# Minibinder mutations against a STAS/SEC14 domain-containing protein

The site on this target, a STAS/SEC14 domain-containing protein from Opitutae, mixes aromatic and aliphatic side chains with charges of both signs. A binder must cover the nonpolar groups without leaving the charged ones short of water or partners.

Target sequence: MPDDVSLDEVNGLNRVKSIGIVPVDEWRKSFEKILALKEEHRINCLLIDSKEQMETSDYGEILEFAKTIPKDLKLAFLVEDISGGKAQTTEPKIRFLEAVGSKEELDVRSFIDEDEALRWLKN

Starting binder, 94 residues: MKDEEVIEIGKKAIKEVLGKKLEIEAEVYPNDKESSSGLYTIYVFEFYDKELGKKLSLSLEIFKNGKLRVNPLDGKNIKEEHLEKLEKIFKKLL

Predicted complex (target, then binder):
Amino acid sequence: MPDDVSLDEVNGLNRVKSIGIVPVDEWRKSFEKILALKEEHRINCLLIDSKEQMETSDYGEILEFAKTIPKDLKLAFLVEDISGGKAQTTEPKIRFLEAVGSKEELDVRSFIDEDEALRWLKN
Amino acid sequence: MKDEEVIEIGKKAIKEVLGKKLEIEAEVYPNDKESSSGLYTIYVFEFYDKELGKKLSLSLEIFKNGKLRVNPLDGKNIKEEHLEKLEKIFKKLL
Repeated sequence: MPDDVSLDEVNGLNRVKSIGIVPVDEWRKSFEKILALKEEHRINCLLIDSKEQMETSDYGEILEFAKTIPKDLKLAFLVEDISGGKAQTTEPKIRFLEAVGSKEELDVRSFIDEDEALRWLKN
Repeated sequence: MKDEEVIEIGKKAIKEVLGKKLEIEAEVYPNDKESSSGLYTIYVFEFYDKELGKKLSLSLEIFKNGKLRVNPLDGKNIKEEHLEKLEKIFKKLL
């Protein structure tokens, strides 16, 4: 399913809702929308709700995509709590992106709690 | 435990389970950010599989709570039973 990209004017950020099977081509399309909104509204913060994501790109595709993300974007991913299991099937891939972001100096973090994510984005 | 020690344990375990002749390269992705989800570090191991004629990869994910997981990075080319064996070895040694 295509990602749902929208502007959250109240919080001054863009929201992405990602549901189901999300291949790398859908990531690219969502990213194009995000870049257009960034240029139009000067908003660099994204809250990405990935909790209903079931399948996404392989790790190699994610690694290559991460290298194209502008360094001035700030991305917060919402993930399910995985206390010892794989409740969300794409969660390992989102954690991989967060770790790659740390090495690539990207501002990417994952959160279980939306309020924590919003606070982090506004700092 | 230092990243070099984890890498050496990982290479040895992968060779034991997947093939002693494998030439393994490793990369570490530390997560020094305060994040929600508890991931601490990912170790990525790459090796060439001569029978498939392609490069394969797997990750060792270590969480702040001490849990760990092994994931294939190149999909279906590593048998589930081998991934389970690797995970057991890592849980014993790390």

All structures and outcomes here are computed, and none rests on a binding measurement. Each candidate is made from, and compared with, the best design so far, called the reference. Mutated positions always belong to the binder.

## 1. Positions 29 and 71

The candidate combines Y to L at position 29, in strand 1, with N to M at position 71, in strand 4. The starting binder has no reliable placement on the target, so neither residue has known contacts. The pair probably leaves the binder binding less tightly. Placement stays uncertain, and both mutations are dropped.

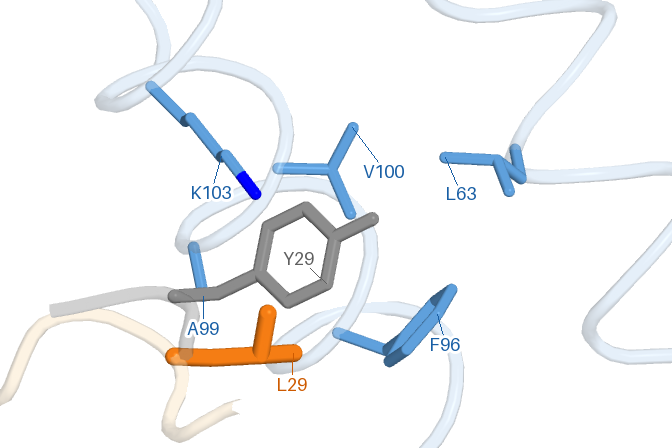
Y to L at position 29 near target L63, F96 and V100, with the old side chain gray, the new one orange and target residues blue. Each close-up shows one of several predicted models, with close polar atoms joined by dashes; some don't hold up in repeat predictions, and the text doesn't count them.

## 2. Position 27

E to Y at position 27 replaces an acid in strand 1, with no assignable partner, by an aromatic ring. Bearing this mutation, the binder is predicted to bind less strongly. No dependable complex emerges to explain why.

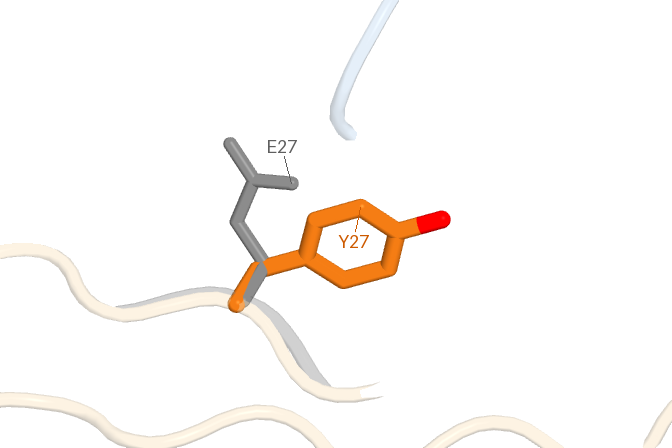
E to Y at position 27, with the old binder overlaid on the new pose and no target residue close enough to draw.

## 3. Position 34

E to D at position 34 shortens a loop acid whose contacts are undefined. With this mutation, contact with the target should weaken. The charge is conserved, so reach or backbone preference may matter, but the pose is too uncertain to tell.

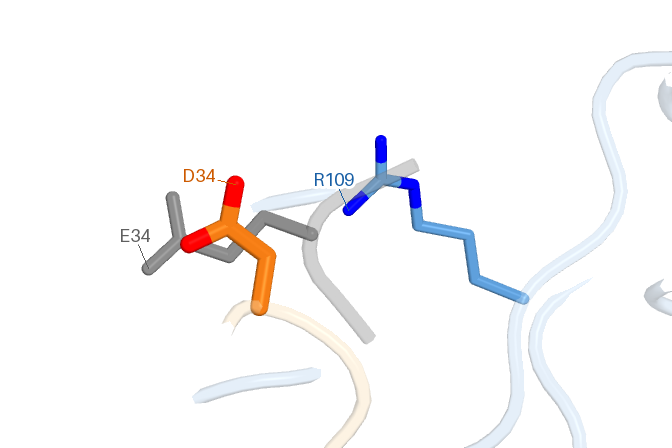
E to D at position 34 near target R109.

## 4. Position 38

G to D at position 38 adds a charged side chain to a loop, again without known contacts. Against the reference, the candidate is at a predicted disadvantage in binding. Its docking remains unresolved.

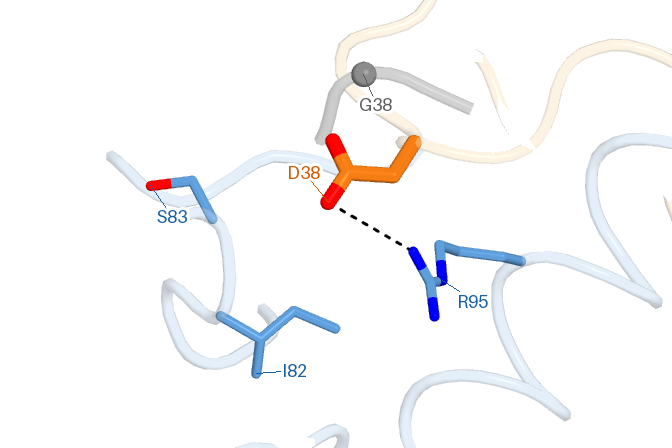
G to D at position 38 near target I82, S83 and R95.

## 5. Positions 31 and 36

N to F at position 31, in strand 1, and S to A at loop position 36 remove polar groups that have no established partners. Together they probably loosen binding. The complex stays ill-defined, and their effects cannot be separated.

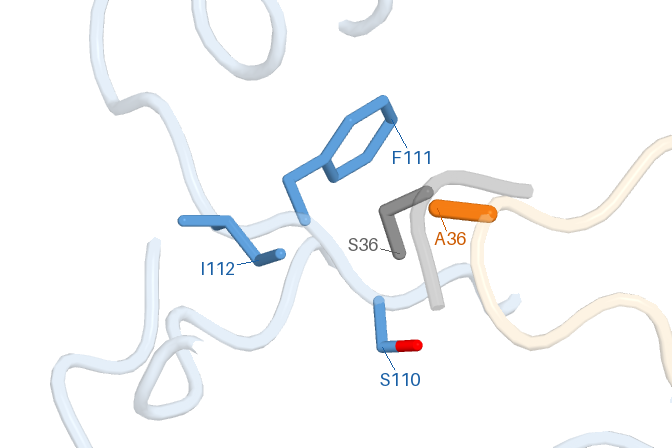
S to A at position 36 near target S110, F111 and I112.

## 6. Position 38

G to W at position 38 puts the largest side chain in place of the loop glycine, whose surroundings are still unknown. The binder is expected to bind less strongly and again lacks a credible pose. Since aspartate also loses here, the loop may need glycine's flexibility or small size.

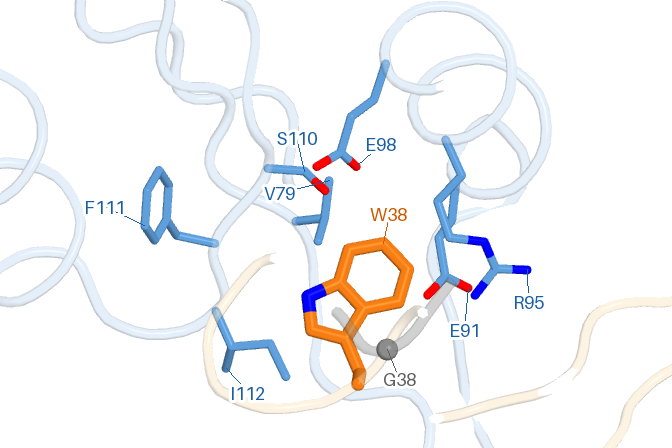
G to W at position 38 near target E91, R95, E98 and F111.

## 7. Positions 29 and 36

Y to D at position 29 and S to K at position 36 introduce opposite charges where no contacts can yet be assigned. When both are applied, contact should weaken. No trustworthy pose supplies a reason, and the starting binder remains the reference.

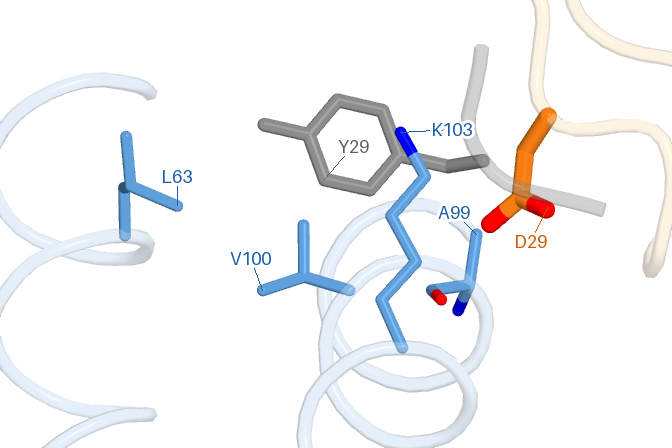
Y to D at position 29 near target L63, A99, V100 and K103.

## 8. Position 44

V to M at position 44 lengthens a nonpolar side chain in strand 2 that has no defined partner. The predicted binding advantage goes to the candidate, which becomes the reference.

The binder now docks convincingly, with its M44 against target Y59 and F96. Methionine is long and flexible, and it plausibly reaches aromatic faces that the short, branched valine cannot.

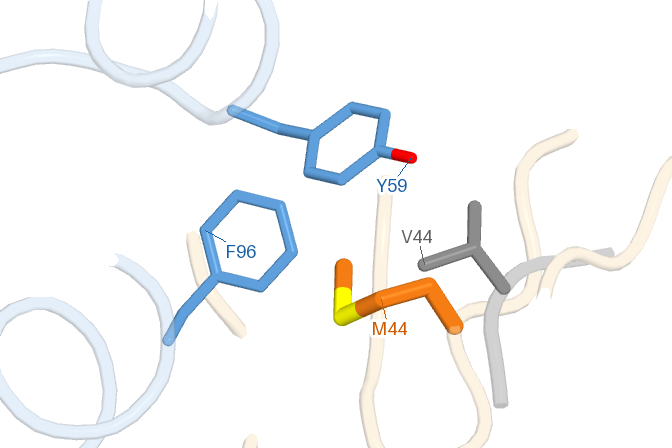
V to M at position 44 with target Y59 and F96.

## 9. Position 76

K to E at position 76 reverses the charge of a loop residue that only grazes target Q88. The mutation probably leaves binding about as tight as before.

The glutamate finds no lasting partner. Binder E80 gains a salt bridge to target K86, while binder Y29 loses its packing on target L63. The position appears peripheral, and the reference is kept.

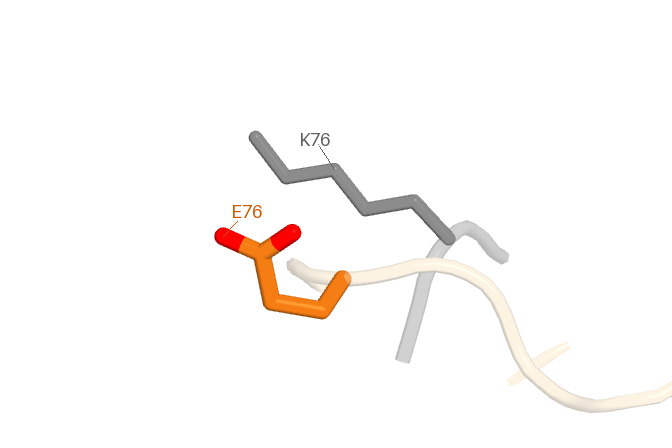
K to E at position 76, with the old binder overlaid on the new pose and no target residue close enough to draw.

## 10. Position 35

S to E at position 35 replaces a loop serine that hydrogen-bonds to target R95. Bearing this mutation, the binder is predicted to bind far less strongly.

The defined pose is lost. Although an acid might seem to suit arginine, glutamate may be too long for this spot or be repelled by target E98.

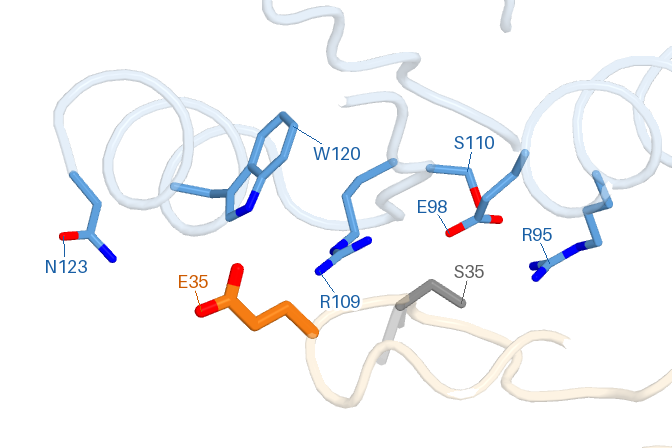
S to E at position 35 near target R95, E98, R109 and S110.

## 11. Position 29

Y to W at position 29 enlarges a ring that hydrogen-bonds to target Y59 and rests against target Y59, L63, F96, V100 and K103. With this mutation, contact should weaken sharply.

The binder no longer docks reliably. The earlier candidates with leucine or aspartate here also lose, though each carries a second mutation. Tyrosine's particular shape and hydroxyl seem to fit this mostly nonpolar patch.

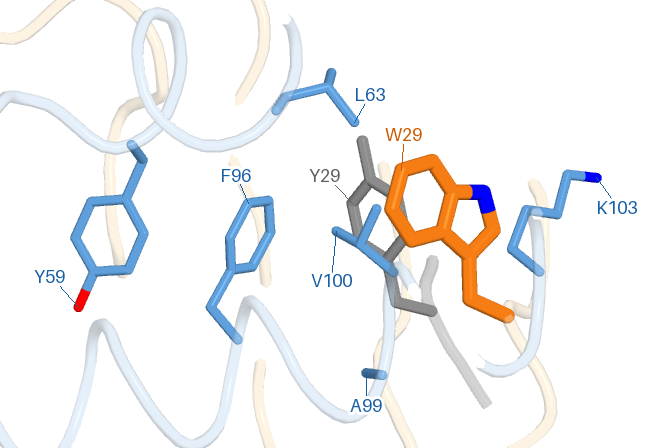
Y to W at position 29 near target Y59, L63, F96 and V100.

## 12. Positions 34 and 35

E to W at position 34 accompanies S to E at position 35. In the reference, binder E34 hydrogen-bonds through its backbone to target R109, and binder S35 bonds to target R95. The reference holds a large predicted advantage.

The candidate has no dependable pose. The mutation at 35 is very damaging alone, so the tryptophan's own effect is unknown.

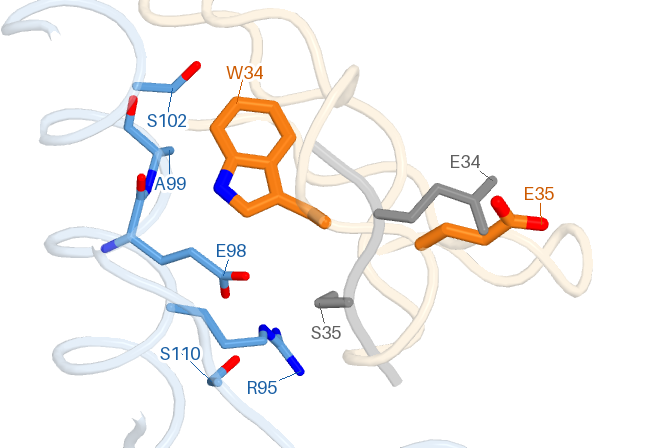
E to W at position 34 and S to E at position 35 near target R95, E98 and S102.

## 13. Position 83

L to F at position 83 alters a residue in helix 2 with no persistent target contact. It probably tightens binding, and the candidate becomes the reference.

The phenylalanine also stays off the target, and binder S37 loses a hydrogen bond to target R95. These contacts do not explain the gain, though better packing within the binder is a possibility.

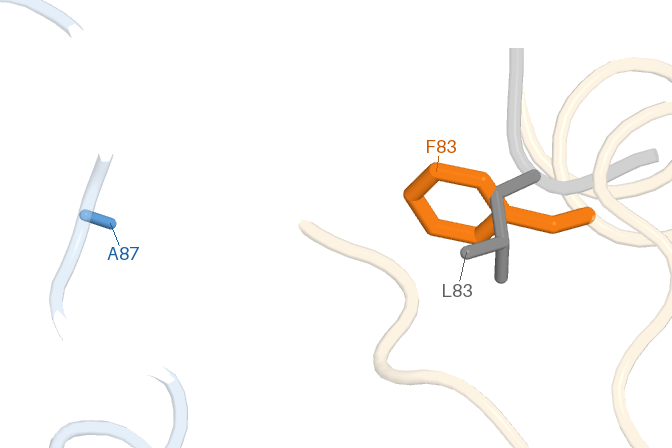
L to F at position 83 near target A87.

## 14. Position 73

L to M at position 73 changes a loop residue that has no steady hold on the target. The resulting binder is predicted to bind more strongly and becomes the reference.

Binder M73 lies against target K93 and F96 and forms a backbone-to-backbone hydrogen bond with target Y59. That tyrosine also gains a hydrogen bond and packing from binder Y29, and packing from binder E46. Binder D74 leaves the like charge of target D58, while packing of binder Y29 on target K103 and binder N31 on target E98 is lost. The unbranched side chain may let the loop settle closer to the aromatic patch.

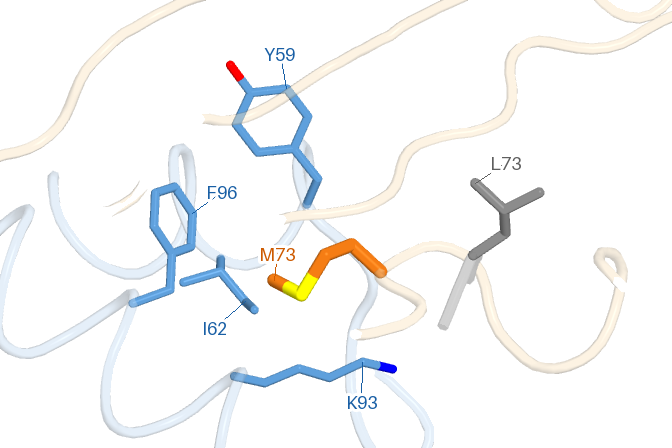
L to M at position 73 with target Y59, I62, K93 and F96, the old binder overlaid on the new pose.

## 15. Position 34

E to P at position 34 rigidifies the loop where its backbone hydrogen-bonds to target R109. With this mutation, contact should weaken greatly.

The proline only brushes target R109. Binder Y29 loses its packing on target Y59 and L63, and binder S36 loses its packing on target F111. A new salt bridge from binder E27 to target K103 and hydrogen bonds from binder S37 to target R95 and S110 apparently do not compensate. Proline may distort the loop, shifting the wider interface.

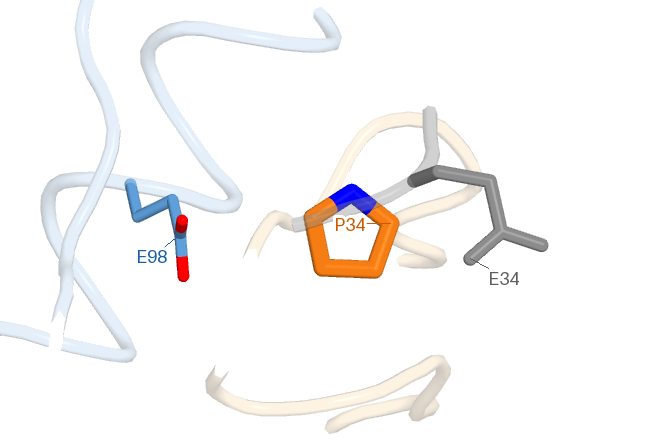
E to P at position 34 near target E98.

## 16. Positions 34 and 37

E to P at position 34 is paired with S to R at position 37. The glutamate has its backbone bond to target R109, and the loop serine lightly touches target R95 and S110. Predicted binding favors the reference, by less than with proline alone.

Binder R37 forms a salt bridge with target E91 and packs on target I112, but sits near the like charge of target R95. Binder P34 keeps the backbone bond here, so proline does not preclude it. Binder Y29 and M73 lose their hold on target Y59, despite new contacts that include a hydrogen bond to it from binder E46. Arginine seems to offset part of proline's cost.

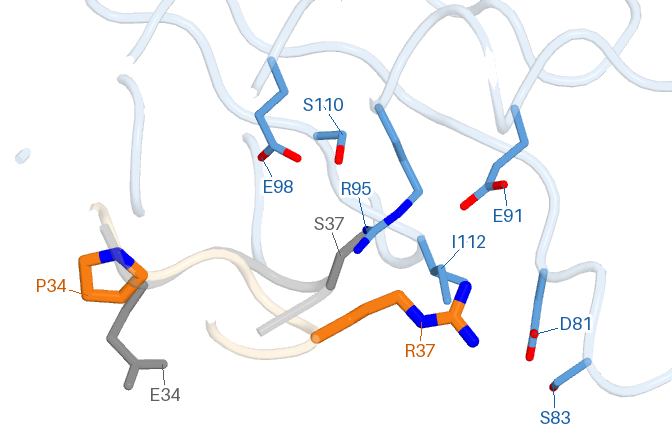
S to R at position 37 and E to P at position 34 near target E91, R95, S110 and I112.

## 17. Position 27

E to K at position 27 reverses a charge at the fringe of target Y59 and K103. The mutation probably leaves binding less tight.

The lysine makes no stable contact, although binder K76 gains a salt bridge to target E55 and binder S37 a hydrogen bond to target R95. Tyrosine also loses here, so an acid may be preferred near target K103.

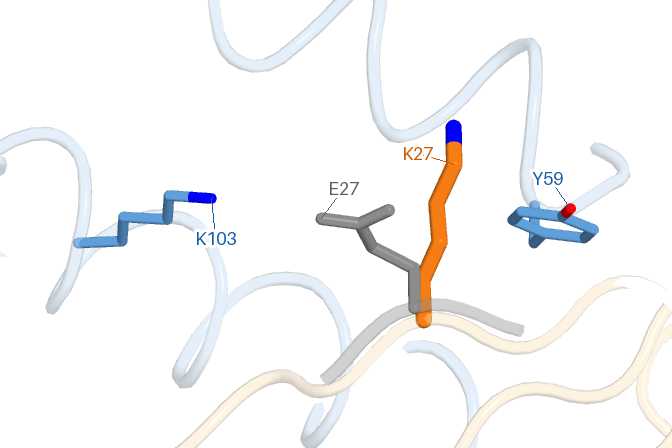
E to K at position 27 near target Y59 and K103.

## 18. Positions 30 and 33

P to K at position 30, in strand 1, comes with K to R at loop position 33. The proline skims target A99 and S102, and the original lysine packs on target R109. Bearing both mutations, the binder is predicted to bind more strongly, and both are kept.

Binder K30 remains marginal. Binder R33 packs on target S102 and R109, despite the latter's like charge, and hydrogen-bonds to the backbone of target L106 and V108. Binder N31 regains its packing on target E98. Arginine's branched donor group suits backbone carbonyls, but removing proline may also help, and neither mutation is tested alone.

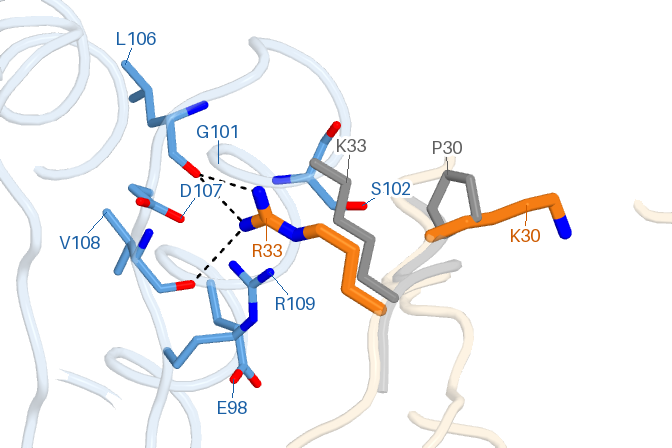
K to R at position 33 and P to K at position 30 near target S102, L106, V108 and R109.

## Design requirements of the site

The best design carries K30, R33, M44, M73 and F83. It has a well-defined modelled interface and is predicted to bind far better than the starting binder.

Final sequence: MKDEEVIEIGKKAIKEVLGKKLEIEAEVYKNDRESSSGLYTIYMFEFYDKELGKKLSLSLEIFKNGKLRVNPMDGKNIKEEHFEKLEKIFKKLL

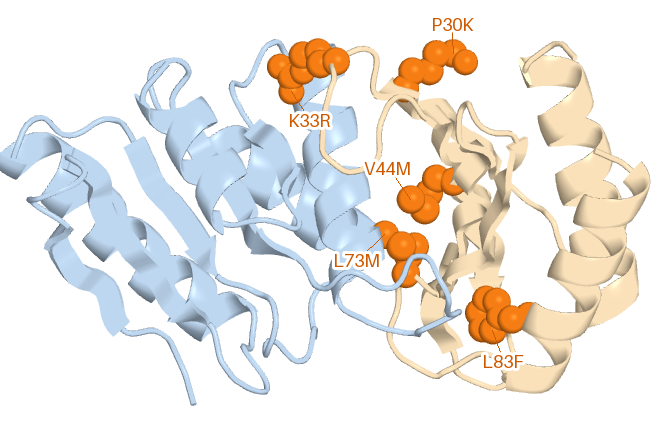
The final complex, with the target pale blue, the binder pale orange and side chains that differ from the start as orange spheres.

The predictions favor covering target Y59 and F96 with tyrosine at binder position 29 and flexible methionines at 44 and 73, supported by binder I42. Around this core, binder Y40 and F63 pack on target R95, while binder E61 and R69 form salt bridges with target R95 and E91, respectively.

The binder loop following strand 1 supplies many hydrogen bonds: D32 to target S102, R33 to the target backbone, S35 to target E98, and S36 to the backbone of target S110 and I112. Here the models favor arginine at 33 (with lysine at 30), glutamate at 34, a small polar serine at 35 and glycine at 38. Outside the main contacts, they favor an acid at 27 and phenylalanine at 83.

The clearest predicted liabilities are tryptophan at 29, proline at 34 and glutamate at 35. New salt bridges bring no predicted gain in the candidates that also lose contact with the target's nonpolar patch.